User: The target is the bacterial ribonuclease VapC, or possibly one domain of it, and the binder is a 65-residue minibinder.

Target: MGVLDALRGRQTYLDANVFIYALNAFPAFEAELRALFTAIEAGVVRCVTSQLTLAELLVKPFREGDQNAAASCRRAVTDRPGLAVAPITLDVLVEAAMERAAHSLRLPDAIHVATARLTGCAAFLTNDTQVSGSAELEVLYLSDAATA

Starting design: SGFTPEDNRQMFELQDRILKNLPPGKEITWWDARIDVIKYFHARNAAKRKGEPTLTPEEFEALYQ

A model of the two together, with the target as the first chain:
Amino acid sequence: MGVLDALRGRQTYLDANVFIYALNAFPAFEAELRALFTAIEAGVVRCVTSQLTLAELLVKPFREGDQNAAASCRRAVTDRPGLAVAPITLDVLVEAAMERAAHSLRLPDAIHVATARLTGCAAFLTNDTQVSGSAELEVLYLSDAATA
Amino acid sequence: SGFTPEDNRQMFELQDRILKNLPPGKEITWWDARIDVIKYFHARNAAKRKGEPTLTPEEFEALYQ
């Protein structure tokens, strides 16, 4: 069962490392990430990420002066039928502070979780995070989705 | 594992040419082109390290014509 099947039609938050793996076509996940992002372009899934994701992706291109890599990051983190890029609002920051206080999360992780909760996501797709799942927000790992 | 800035420049240029020059009636997504080009560069870099032949960028681009 692939990554799309693991989403089960739920609104799904995409962590920054999902974009990193897709933009680099990591061999272990390339086929599943192609399917996911193709579905996003077609508008047949409901995914959410944060403006924070773009900031995280742009660090390496800016450090290296790589304008083409930066353009690719901007293109990947853009609103489209299957992907909403949520702003970092005051409500997100307040929720992130609560998440950080309750779970000892680093602030970037807390912002991702806060964004997922406030946008009504039921799933959180990642490959490596310290975010713990809950009944309201199931954490899905790319490695598990590839074998499920 | 990562690509150099020169690799990224070449990949962007190749991806852009593929998308701009698609024949009438043929459509692929931005992501299809991106991933195809990345896979090609991974394979090309691996083949170069082994001294093995690989498609040129022009030959790869021609697959979309």

How does this design sit on the target?

Model: Mostly through its second helix. There, the binder's Trp30 lies against target Ser72 and Arg75, and Trp31 against Ala22, Leu23, Phe37, Glu41 and Ala76. Binder Asp32 and Asp36 form salt bridges with target Arg34, while Lys39 pairs with target Glu30. From the first helix, Phe12 reaches target Asn68. All structures and effects on binding here are computed from a model of the interface, not measured.

User: Is the binder with Ile35Glu predicted to be stronger or weaker than the starting design?

Model: Weaker. Binder Ile35 rests against target Glu30 and Arg34, and with glutamate the model finds no reliable placement for the binder. The substitution probably costs nonpolar packing, and it puts a negative charge near Glu30.

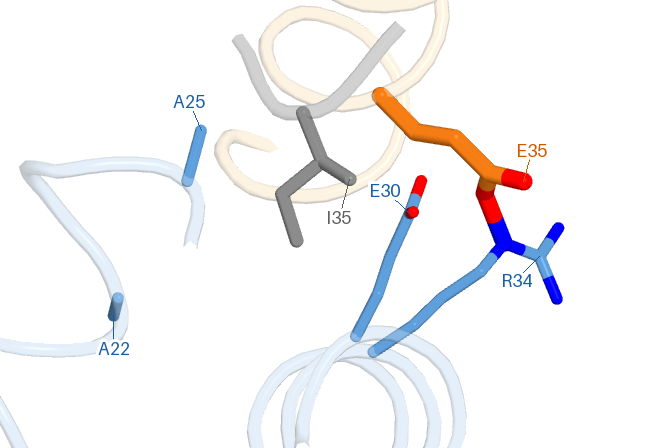
Ile35Glu near target Glu30 and Arg34, with the old side chain in gray, the new one in orange and target residues in blue. The close-ups each come from a single predicted structure, whose polar contacts are dashed; a bond that most other predictions lack is treated as absent in the text.

User: What happens to predicted affinity with Arg34Gln in the binder?

Model: It rises. The arginine donates a hydrogen bond to the backbone of target Leu23, whereas glutamine packs against that residue. Binder Phe12 also gains contact with target Ala71, and Trp30 with Ala76. A shorter, neutral side chain may let the neighbors settle better. This becomes the best design so far.

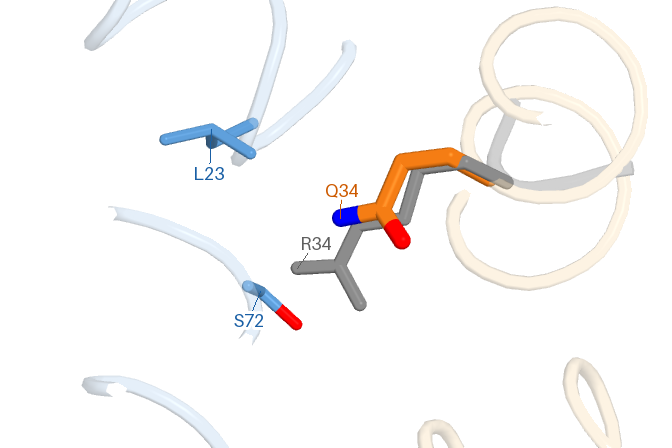
Binder Arg34Gln with target Leu23 and Ser72.

User: Suppose I say that Trp30Val would impair recognition of the target. Does the prediction agree?

Model: Yes, and the impairment is severe. In the best design so far, Trp30 covers target Arg75 and Ala76; with valine, the binding pose becomes uncertain. A small branched side chain probably cannot span the surface that the broad indole ring does.

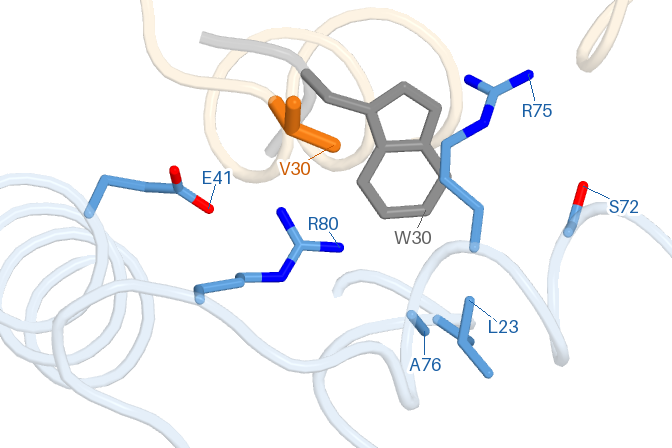
Trp30Val among target Leu23, Ser72, Arg75 and Ala76.

User: Is the Trp30His design expected to hold the target more tightly than the best so far?

Model: Seemingly not; its predicted grip loosens greatly. No dependable pose replaces the tryptophan's packing on target Arg75 and Ala76. Histidine is aromatic, but its ring may be too small and polar for this patch.

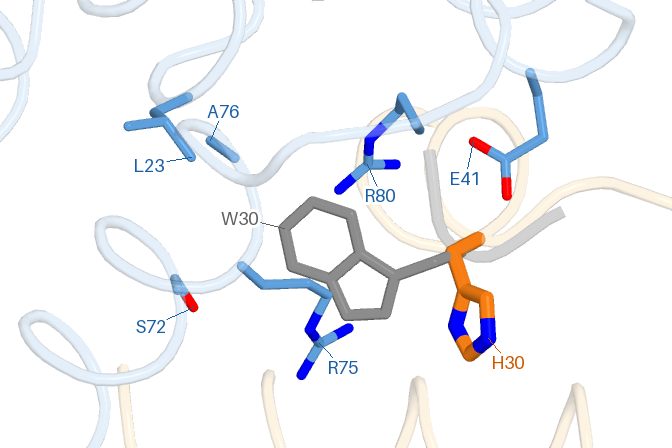
Trp30His beside target Ser72, Arg75, Ala76 and Arg80.

User: Does Asp36Ser make a stronger or a weaker binder in the model?

Model: A much weaker one. Binder Asp36 forms a salt bridge with target Arg34, and with serine the complex is no longer modelled with confidence. A hydroxyl can make hydrogen bonds, but it offers no charge to balance the arginine, which is probably what matters.

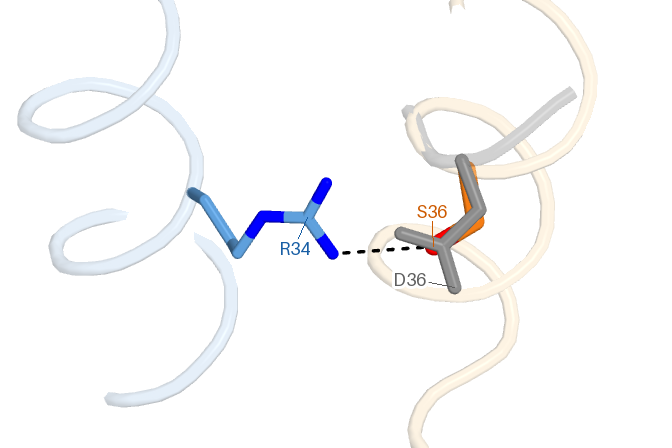
Binder Asp36Ser and target Arg34.

User: How does computed affinity respond to Trp30Phe?

Model: It holds about steady. Phenylalanine keeps the contacts with target Arg75 and Ala76 and adds Arg80. Binder Phe12 trades target Asn68 for Ser72 and Arg75, and binder Gln15 gains a hydrogen bond to Arg75. Set beside valine and histidine, this suggests that a large, hydrophobic aromatic ring is the requirement. With no clear gain, Trp30 stays.

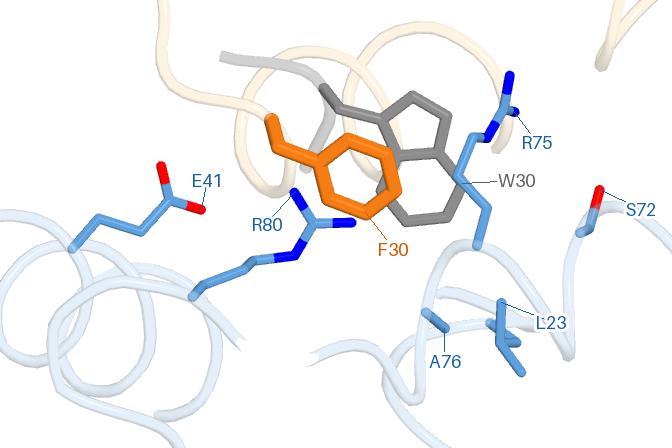
Trp30Phe against target Arg75, Ala76 and Arg80.

User: Would Ile35Tyr be predicted to impair recognition?

Model: It would. Isoleucine's fit against target Glu30 and Arg34 gives way to a pose the model cannot settle on. Tyrosine may be too bulky. Since glutamate also fares worse, the site seems to prefer a compact, nonpolar side chain.

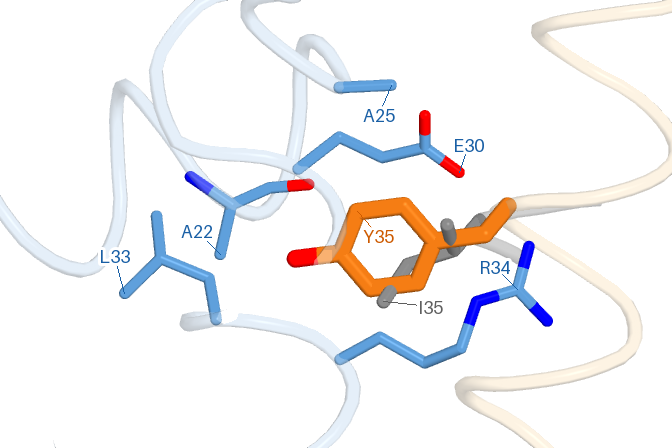
Ile35Tyr near target Glu30, Leu33 and Arg34.

User: Does Asp36Ala give a tighter hold in the model?

Model: Apparently not; the hold is far looser. Alanine cannot make the salt bridge to target Arg34, and no trustworthy pose emerges. It suits a helix well, yet it fares as serine does, which points to the missing carboxylate as the cause.

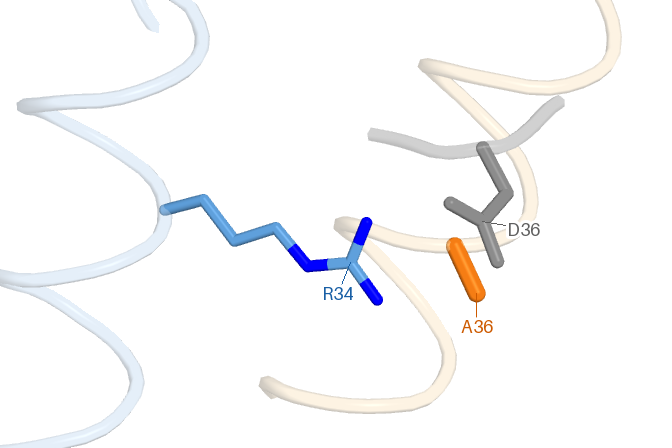
Binder Asp36Ala with target Arg34.

User: Which describes the predicted Trp31Arg design, a stronger binder than the best so far or a weaker one?

Model: A far weaker one. Binder Trp31 fills a largely nonpolar site formed by target Ala22, Leu23, Phe37 and Ala76, along with Glu41. With arginine, the binder's position is unresolved. Any attraction to Glu41 probably cannot repay losing the ring and placing a charge among hydrophobic residues.

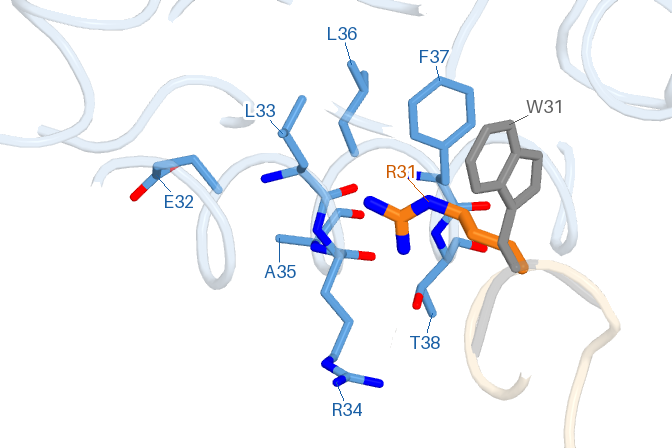
The Trp31Arg variant laid onto the earlier design's pose, near target Leu33, Arg34, Phe37 and Thr38.

User: What does Asp32Glu do to predicted affinity?

Model: Affinity rises. Binder Asp32 has a salt bridge with target Arg34, yet the longer glutamate only grazes Arg34 and Thr38. Meanwhile binder Trp31 picks up target Arg80. The local contacts don't explain the gain, though a small shift that seats Trp31 better might. This is now the best design so far, carrying Gln34 and Glu32.

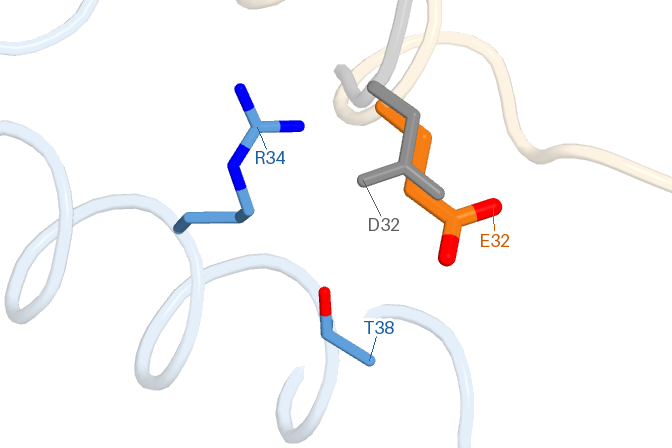
Binder Asp32Glu beside target Arg34 and Thr38.

User: Is it true that Pro5Ala would impair recognition in the model?

Model: True. Pro5, in the binder's first helix, packs against target Asp66, which alanine hardly reaches. Proline's ring may provide both contact surface and rigidity near the start of the helix.

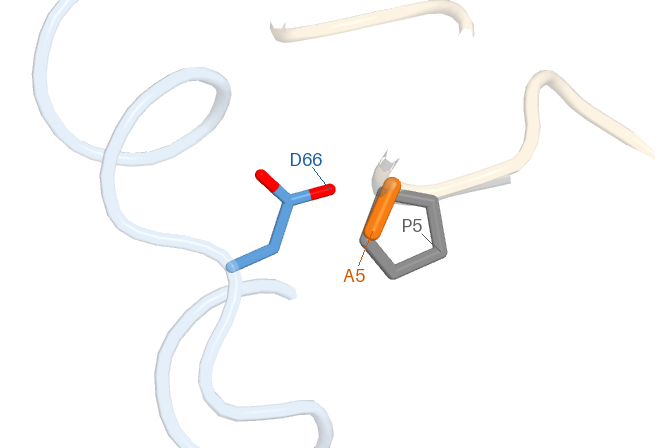
Pro5Ala next to target Asp66.

User: Is Phe3Met expected to tighten the binder's grip?

Model: Seemingly not; the predicted grip is much looser. Phe3, in the binder's opening loop, only brushes target Asn24, yet methionine leaves the model without a credible pose. So light a contact doesn't account for so large a loss. The ring might support the binder's own fold, but that is conjecture.

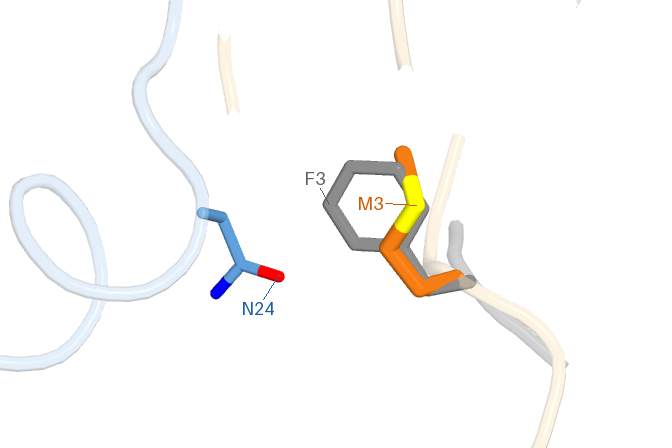
Phe3Met near target Asn24.

User: With Arg9Tyr, is the modelled binder stronger or weaker?

Model: Weaker. Both arginine and tyrosine at this first-helix position lie against target Asn68, so the contacts don't reveal why. Arginine's flexibility or positive charge could matter, but this substitution changes both at once.

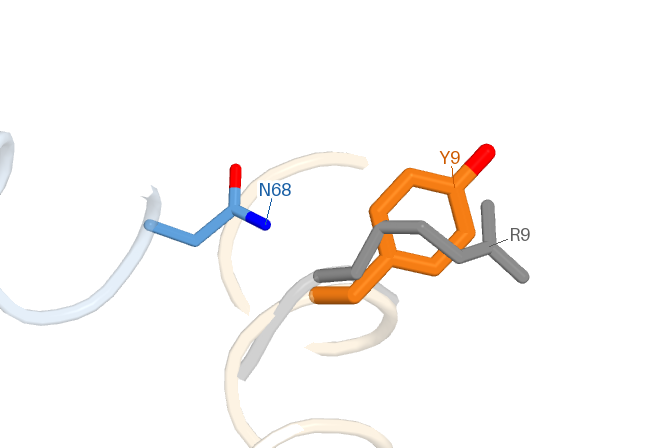
Arg9Tyr against target Asn68.

User: Where does predicted affinity go with Trp31Phe?

Model: It falls sharply. Binder Trp31 now touches target Ala22, Leu23, Phe37, Glu41, Ala76 and Arg80, and phenylalanine yields no convincing pose. Together with the arginine result, this suggests that the site needs the full size and shape of the indole. A substitution tolerated at position 30 does not transfer even to the next residue.

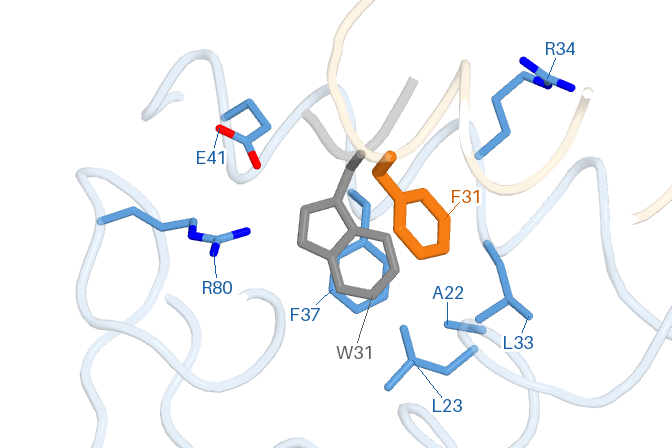
Trp31Phe among target Ala22, Leu23, Phe37, Glu41 and Arg80.

User: If I claim that Ile38Ala would impair recognition, do the predictions back me?

Model: No; predicted recognition improves greatly. Binder Ile38 packs against target Leu23, Asn24 and Ala25, and alanine keeps Asn24 and Ala25. Binder Trp30 now reaches Leu23, and Gln34 gains a hydrogen bond to the Leu23 backbone. The isoleucine probably props the helix away from the target, so trimming it allows a closer fit. Ala38 joins Gln34 and Glu32 in the best design so far.

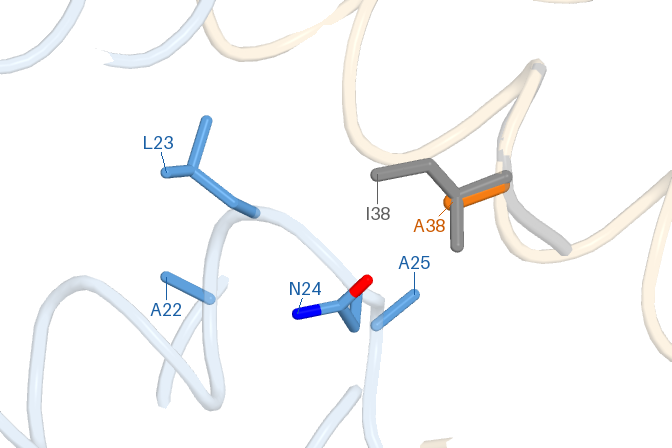
Ile38Ala against target Leu23, Asn24 and Ala25.

User: Does the Asn8Asp design hold on more tightly in the prediction?

Model: Seemingly not; its grip stays similar. Binder Asn8 hydrogen-bonds to target Asp66 and touches Ala69. Aspartate instead forms a salt bridge with target Lys60, but lies near the like charge of Glu64. The first helix also rearranges its contacts: Pro5 moves from target Asp66 to Glu64, Arg9 leaves Asn68, and Phe12 exchanges Ala71 for Ala69 and Ser72. Gains and losses appear to cancel, and Asn8 is kept.

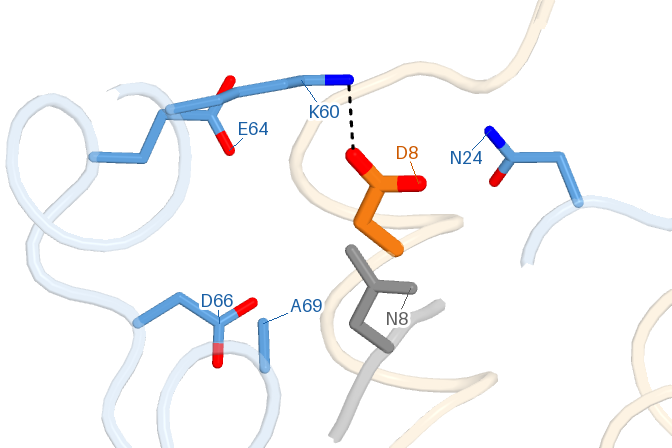
Asn8Asp with target Lys60, Glu64, Asp66 and Ala69.

User: Which design comes out best overall?

Model: The one combining Asp32Glu, Arg34Gln and Ile38Ala. It is predicted to bind far better than the starting design, and its interface is modelled with confidence.

Final design: SGFTPEDNRQMFELQDRILKNLPPGKEITWWEAQIDVAKYFHARNAAKRKGEPTLTPEEFEALYQ

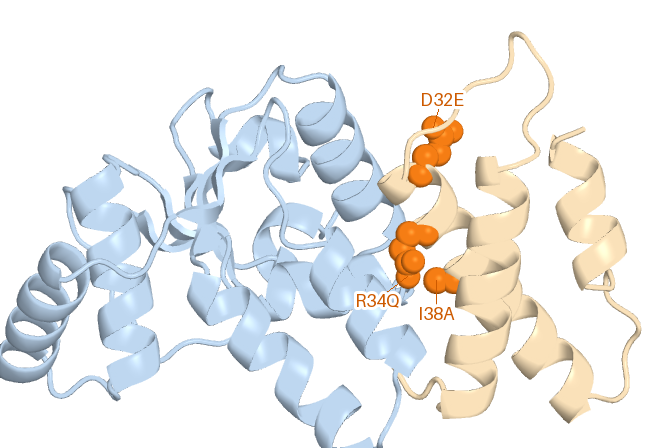
The whole final complex, with the target in pale blue, the binder in pale orange and the side chains that differ from the start as orange spheres.

User: So what does this target want from a binder?

Model: The predictions favor a helix anchored by neighboring aromatic residues. Binder position 31 needs tryptophan for the site around target Leu23 and Phe37, where neither phenylalanine nor arginine serves. Position 30 accepts tryptophan or phenylalanine against target Arg75 and Ala76, but not valine or histidine.

Around target Arg34, they favor aspartate at binder position 36 and a compact, nonpolar isoleucine at 35. Glutamate is preferred to aspartate at 32 despite the lost salt bridge, so charge pairs are not equally valuable. Along target Leu23 to Ala25, less bulk is favored: alanine at binder position 38, and glutamine at 34 to meet the Leu23 backbone.

Toward the binder's N-terminus, the predictions support keeping Phe3 by target Asn24, Pro5 by Asp66 and Arg9 by Asn68, while position 8 takes asparagine or aspartate. They weigh against shrinking the Trp31 anchor, removing the charge at 36, putting an acid or a large ring at 35, and crowding position 38.